Engineer: The target is geranylgeranylglyceryl phosphate synthase: MGAVEARLRSELKKRKTLLFALIDSEVSDTKSAQDLARGAEKAGASAILVGGSSTGDQAETSRIVGDIKEATTIPVILFPGNVTGVAPGADAILFSSLMNSENPYFITQAQALGAPSVLKFGLEALPTAYLVIGEGTSVWFVGAARGIPLGKPRIAAAYSLAARFLGMRFVYLEAGSGAESPVKPEMIRAVREAFDGFLIVGGGIRDEEAARRASEAGADAIVIGTMLEGGGSLDKLSRIAGAIGGT

The starting minibinder is: NDDLDDFFDEFEKKMFDDDDDGNGDLDFAQFYQFMLRLVDRFGDRAIESGRMTKEELKRFVQKFAEAAMEAFQENDREAIREQLQELREIFR

Backbone model:
Amino acid sequence: MGAVEARLRSELKKRKTLLFALIDSEVSDTKSAQDLARGAEKAGASAILVGGSSTGDQAETSRIVGDIKEATTIPVILFPGNVTGVAPGADAILFSSLMNSENPYFITQAQALGAPSVLKFGLEALPTAYLVIGEGTSVWFVGAARGIPLGKPRIAAAYSLAARFLGMRFVYLEAGSGAESPVKPEMIRAVREAFDGFLIVGGGIRDEEAARRASEAGADAIVIGTMLEGGGSLDKLSRIAGAIGGT
Amino acid sequence: NDDLDDFFDEFEKKMFDDDDDGNGDLDFAQFYQFMLRLVDRFGDRAIESGRMTKEELKRFVQKFAEAAMEAFQENDREAIREQLQELREIFR
Repeated sequence: MGAVEARLRSELKKRKTLLFALIDSEVSDTKSAQDLARGAEKAGASAILVGGSSTGDQAETSRIVGDIKEATTIPVILFPGNVTGVAPGADAILFSSLMNSENPYFITQAQALGAPSVLKFGLEALPTAYLVIGEGTSVWFVGAARGIPLGKPRIAAAYSLAARFLGMRFVYLEAGSGAESPVKPEMIRAVREAFDGFLIVGGGIRDEEAARRASEAGADAIVIGTMLEGGGSLDKLSRIAGAIGGT
Repeated sequence: NDDLDDFFDEFEKKMFDDDDDGNGDLDFAQFYQFMLRLVDRFGDRAIESGRMTKEELKRFVQKFAEAAMEAFQENDREAIREQLQELREIFR
């Protein structure tokens, strides 16, 4: 267990559920990225996730990460859609396998290609089972995912139990960017019962009530985009952090 | 269509403009992220037009991702440009 993972687990002793703020590196210049990161930390986020970029290369991603780290004191964690999208300077990476993909590239091959860079750059790798829930989102299309039906929590639980046996310490339940609905509480509960590691839930969480339901169901962290699905307000981030942070 | 063309043109400029680092290496992670954004922004229009079903679009996107993977492994700029042009026409 590295320093970022240890810090996140320490924060869970103080808060029921952590808020992770996702910054989209494609739409952020230096000032905007720093303002978003500063605001997210002030709002109560426990980590900044930095998404991948189609328009910026490794050097640009590293520069944005550096800018964010200058503006905040909380961990900065890479969250690339493809784990070969590694850049130096971050504290950690969600080193993810898309376990319910039909294409082995997203299960193990991208990981083998990206792993030497993760080691070279000294990034803390957070071993993550990434599970796509539902259909019709871009990750479902591009990742070749066999989306787990929203009404089949036992399938998500089975994947999560397999992840636990394979030694993964994180599960990420992904409803997808722009999803009509977030992951349902009953699925989160089923996964929580099967997986004793760090449970992350993202996609479609647009208000404090949806966030509260995910927290009550057993999520350890909830991912909220800073361009926000349906809104760009740091006030909303604060309300969400308040709703899920109680013990 | 002007939105779609601008979207592709911006990516192609960034993907093939290596004057800053001079390296010229092609980045499949950038291409993967581009495909995610393409589907997010233009996928519904393609399906709602009646030209293809959701499952057909998924199959096309996967086939292009696989072909592009090979071109990126070979660092074949022309093959990648051809893949991008075909992908643009599917979404047009």

Analyst: Every structure and outcome here is a computed prediction, with no experiment to confirm it.

Engineer: The first trial makes Y32S, K58I and V61P in the binder. How does it fare?

Analyst: It ranks lower than the start, which remains the incumbent. Binder Y32 lies against target G81, N82, F106 and V142, K58 against W140, F141 and A144, and V61 against V142. The variant cannot be placed reliably. Serine removes the ring and proline can disrupt helix 3, so either may contribute.

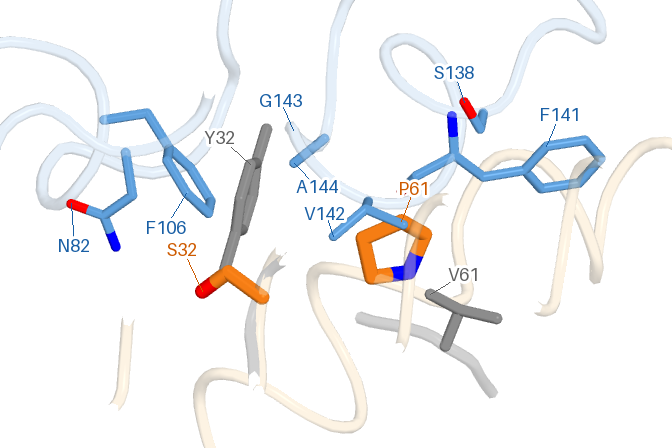
Y32S and V61P overlaid on the earlier pose near target N82, F106 and V142, with old side chains gray, new ones orange and target residues blue. Throughout, dashed lines are the polar contacts of just the one model drawn; some don't hold up in repeat predictions, and the text doesn't count them.

Engineer: What about D21R, L57R and K58A?

Analyst: A predicted loss, with no dependable pose. Binder D21 is a loop residue without lasting contact, but L57 rests on target F141. Arginine brings charge to that aromatic surface, while alanine at 58 cannot reproduce lysine's hydrogen bond to the target's A145 backbone.

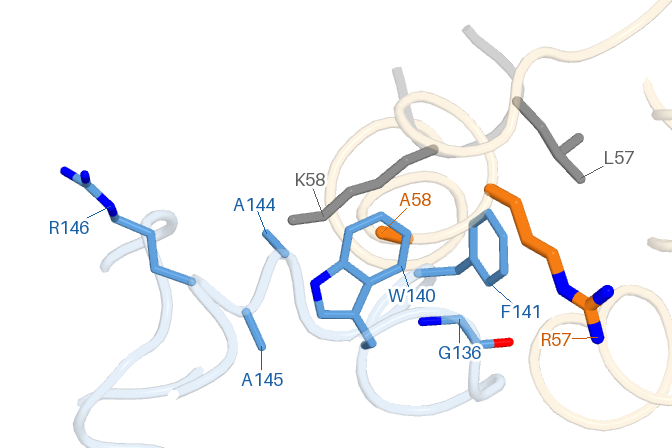
K58A and L57R overlaid on the earlier pose near target W140, F141 and A145.

Engineer: And Q33N with E55Y?

Analyst: The pair ranks higher and becomes the incumbent. Binder N33 still fits against the target's G52, S53 and S54 loop and adds a hydrogen bond to the S53 backbone. Binder E55 sits close to the like charge of target E135, whereas Y55 hydrogen bonds to that glutamate and leans on it and W140. Relieved repulsion and better hydrogen bonding could both help.

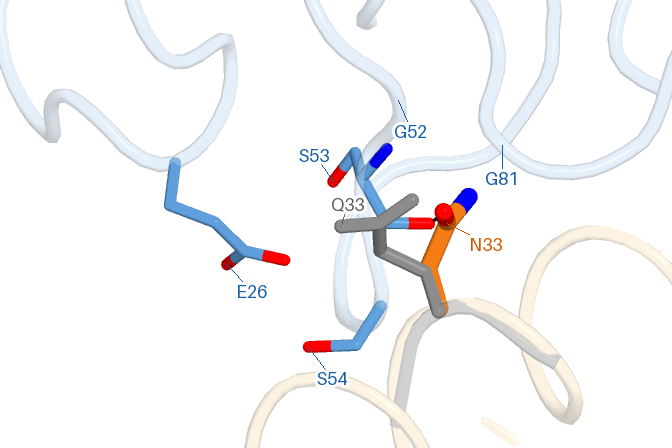
Q33N beside target G52, S53 and S54.

Engineer: What happens with N33Q, R37K and Q62Y?

Analyst: They are expected to reduce affinity sharply, and the pose becomes uncertain. The reversion undoes the substitution that reached the target's S53 backbone. Binder R37 forms salt bridges with target D24 and E26, which lysine could in principle keep. Binder Q62 hydrogen bonds to the target's F141 backbone, where a bulky tyrosine may fit poorly.

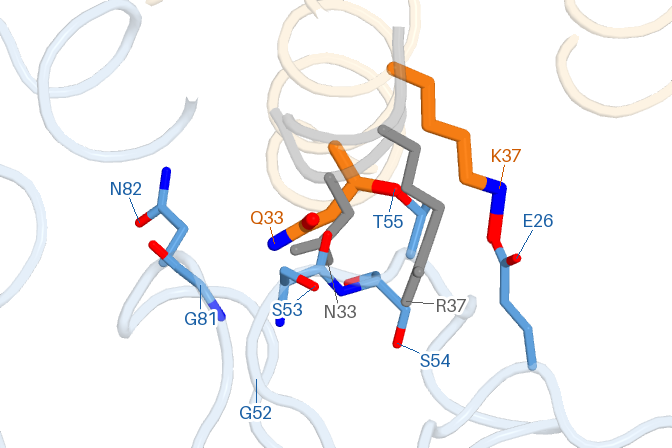
N33Q and R37K near target E26, G52, S53 and S54.

Engineer: How do F8I, Q30M and G43K compare?

Analyst: They give a predicted gain and are carried forward. Binder K43, in helix 2, reaches where glycine could not, hydrogen bonding to the target's G136 backbone and laying its chain along F141. M30 gives up glutamine's bond to the target's G56 backbone and nestles against T55 and G56. Position 8 makes no stable contact either way. The new lysine contacts are a plausible cause, though not isolated.

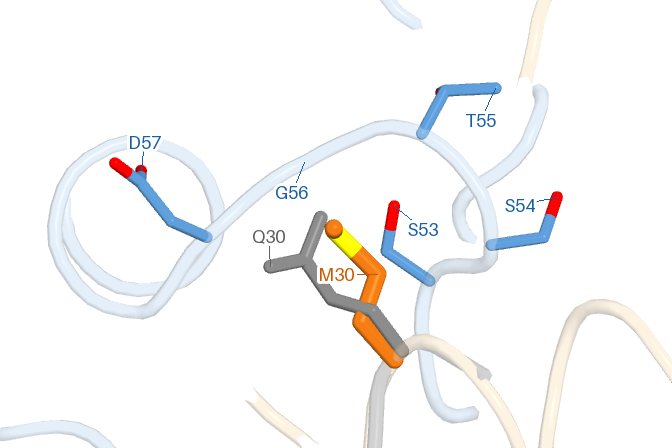
Q30M beside target S54, T55 and G56.

Engineer: What do K43Y, L57F and V61A do?

Analyst: That variant ranks far lower and has no trustworthy placement. All three binder positions touch target F141, and V61 also meets V142. Tyrosine removes the amine that bonds to the G136 backbone, phenylalanine adds bulk, and alanine removes it. Together they probably spoil the fit around F141.

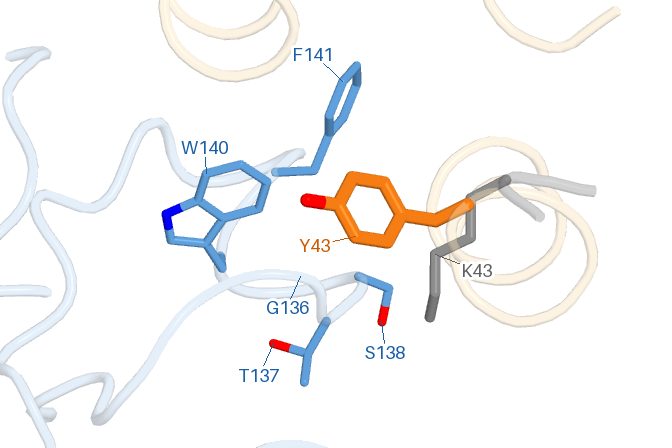
K43Y near target G136 and F141.

Engineer: Suppose we make Y32L, L36M and V39P.

Analyst: The predicted loss is large, and no reliable pose emerges. These residues line binder helix 2, with Y32 on target F106 and V142, L36 on S138, V139 and V142, and V39 on S138, F141 and V142. Proline may distort the helix that holds them all, so leucine and methionine cannot be judged separately.

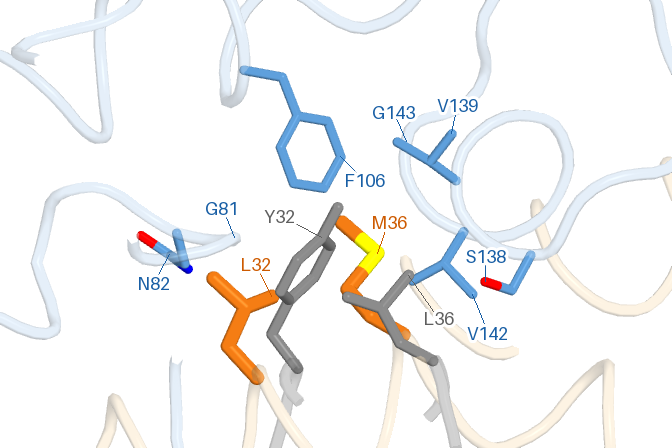
Y32L and L36M overlaid on the earlier pose near target F106, V139 and V142.

Engineer: And L36Q, R37A and K58S?

Analyst: Affinity is expected to fall steeply, with the pose again unresolved. Glutamine puts a polar group against target V139 and V142, alanine cannot pair with target D24 and E26, and serine is probably too short to cover W140 and F141.

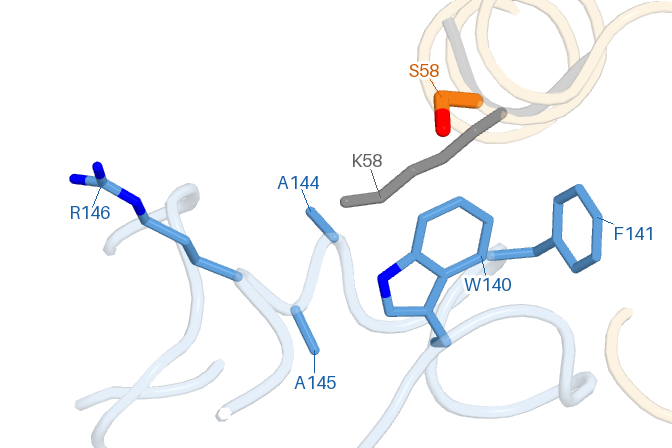
K58S overlaid on the earlier pose near target W140, F141 and A145.

Engineer: What comes of K54P with M69R?

Analyst: It ranks much lower. Binder K54 forms a salt bridge with target E135 and rests on W140. Proline loses those contacts, meets F141 instead and may strain helix 3. Binder R69 only grazes target Y105, which methionine sits against. Elsewhere, some hydrogen bonds appear, but binder M30 leaves target T55 and G56, and Y32 leaves N82.

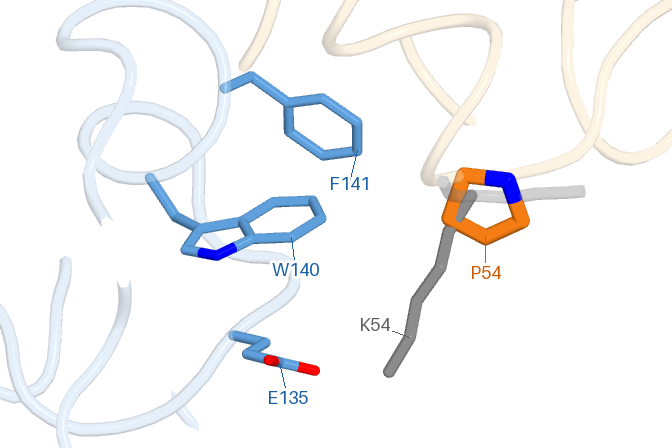
K54P near target E135, W140 and F141.

Engineer: How about D3A, G22N and M69R?

Analyst: This set ranks higher, making it the incumbent. Binder positions 3 and 22 have no lasting target contact before or after, and R69 lies against target Y105 as methionine did. The contacts do not explain the gain. Since arginine is tolerated here, proline looks the likelier source of the previous loss.

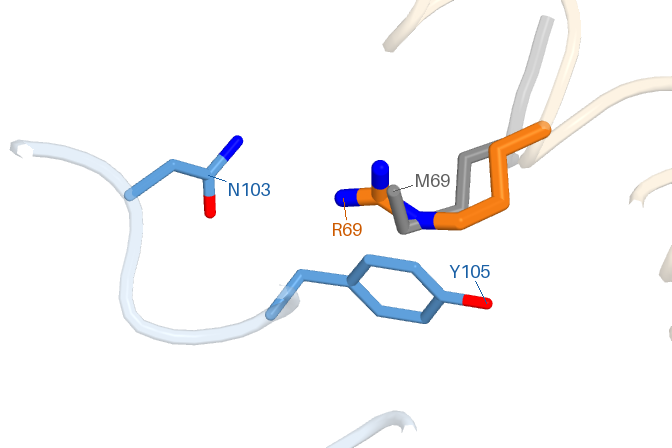
M69R beside target N103 and Y105.

Engineer: What is the effect of L26K and D40N?

Analyst: A large predicted loss. Binder L26 only brushes target Q58 and T84, and lysine holds no stable contact. Binder position 40 skims target S138 and S177 as either residue. Such faint contacts do not account for the drop. Both substitutions make the binder more positive, and lysine may disturb its own packing, but these are conjectures.

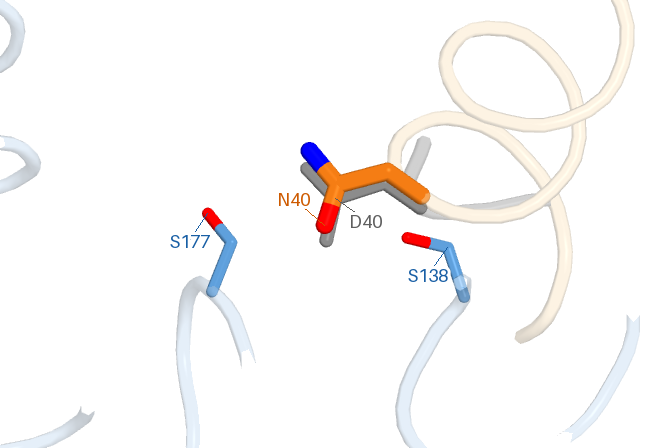
D40N near target S138 and S177.

Engineer: And L26I, K43D and E66V?

Analyst: They rank far below the incumbent, without a dependable pose. Binder L26 and E66 are marginal contacts, the latter with target N103. Aspartate at 43 is the clearest suspect, since it is short and cannot donate lysine's hydrogen bond to the target's G136 backbone.

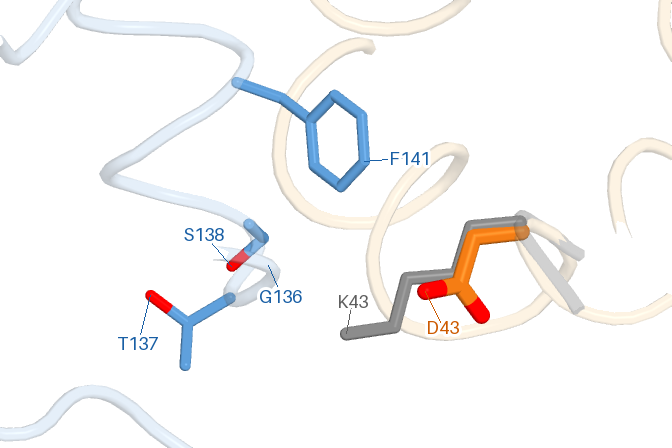
K43D overlaid on the earlier pose near target G136 and F141.

Engineer: Where do D25M, D40R and K58Q land?

Analyst: Much lower in rank. Binder M25 loses aspartate's faint contact with target T84 and L113, and R40 only skirts target D24, S138 and S177. Binder Q58 keeps W140, F141 and the A145 backbone bond, gains a bond to the W140 backbone, and loses A144. These modest shifts leave the size of the loss unexplained.

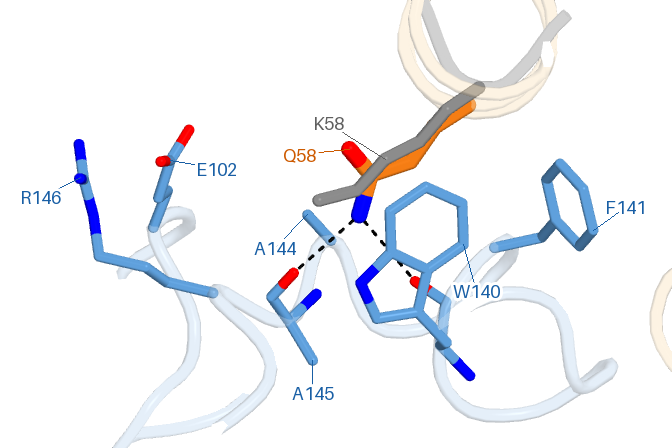
K58Q near target W140, F141, A144 and A145.

Engineer: What about D19K, G24A and R37K?

Analyst: They are expected to enhance affinity, and the incumbent takes them on. Binder K37 keeps the salt bridges to target D24 and E26, though not arginine's bond to the G52 backbone, so this substitution alone is unlikely to explain its earlier trial's loss. Binder positions 19 and 24 make no steady contact, but alanine may stabilize helix 2. Along that helix, D25 settles on target L113, M30 meets S54, and L36 makes a backbone hydrogen bond to S138.

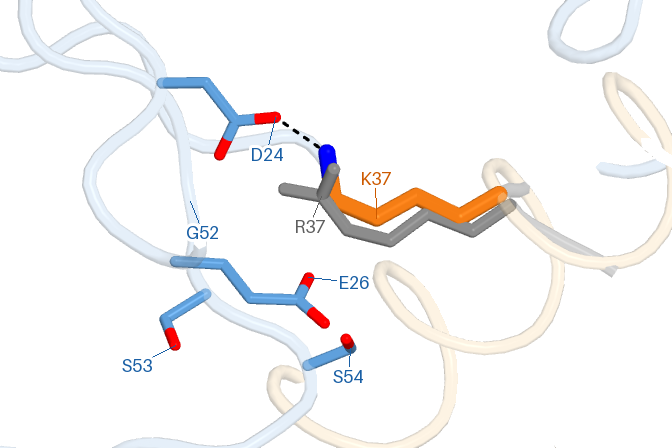
R37K beside target D24, E26 and G52.

Engineer: And L26N, K54P and V61I?

Analyst: The prediction is a heavy loss. Binder P54 touches target W140 but again lacks the E135 salt bridge. N26 shifts from target Q58 to T84, while neighboring binder D25 loses its hold on T84. Binder I61 keeps valine's contacts with F141 and V142. Proline is again a likely contributor, though never tested alone.

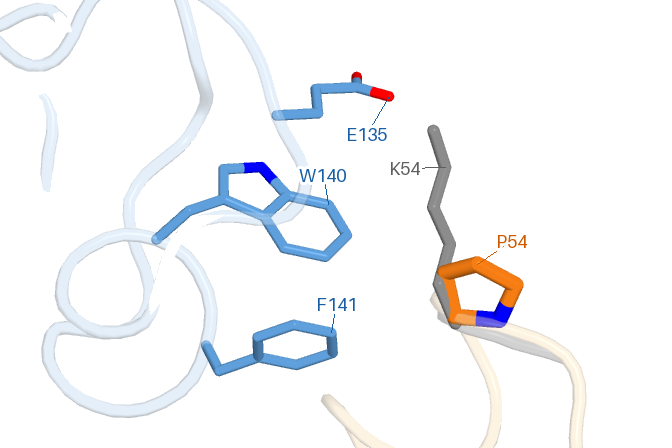
K54P beside target E135, W140 and F141.

Engineer: Which design is best overall?

Analyst: The incumbent carrying D3A, F8I, D19K, G22N, G24A, Q30M, Q33N, R37K, G43K, E55Y and M69R. It ranks far higher than the start, and its predicted interface is confident.

Its sequence is: NDALDDFIDEFEKKMFDDKDDNNADLDFAMFYNFMLKLVDRFKDRAIESGRMTKYELKRFVQKFAEAAREAFQENDREAIREQLQELREIFR

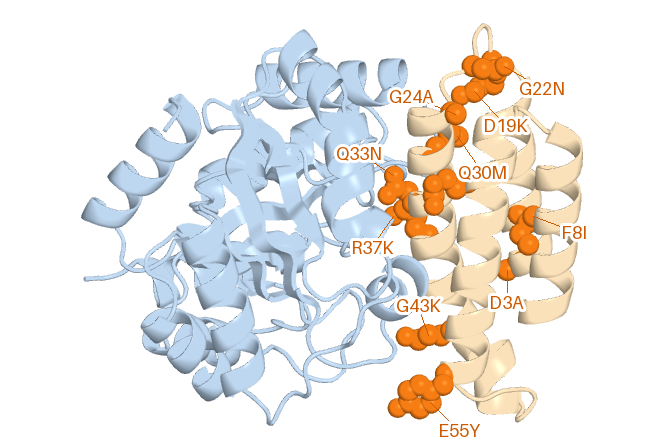
The final complex, with the target pale blue, the binder pale orange and side chains that differ from the start as orange spheres.

Engineer: What does this target want from a binder?

Analyst: The predictions favor intact helices 2 and 3 covering the target's stretch from S138 to V142. Binder M35, L36, V39, L57 and V61 supply aliphatic packing there, while aromatic Y32 reaches across to N82 and F106. Long lysines at binder 43 and 58 lie along target F141 and bond to nearby backbone, as does the amide of Q62.

Around that patch, they favor a positive residue at binder 37 for target D24 and E26, lysine at 54 and neutral tyrosine at 55 for target E135, and a short amide at 33 for the S53 backbone. Methionine or arginine at 69 can cover target Y105.

They disfavor proline in these helices, charged or polar replacements for the aliphatic core, and shortening the interface lysines. Every variant replacing binder L26 or D40 also ranks far lower, despite their sparse contacts. Because substitutions always come in groups, each single-position preference remains an inference.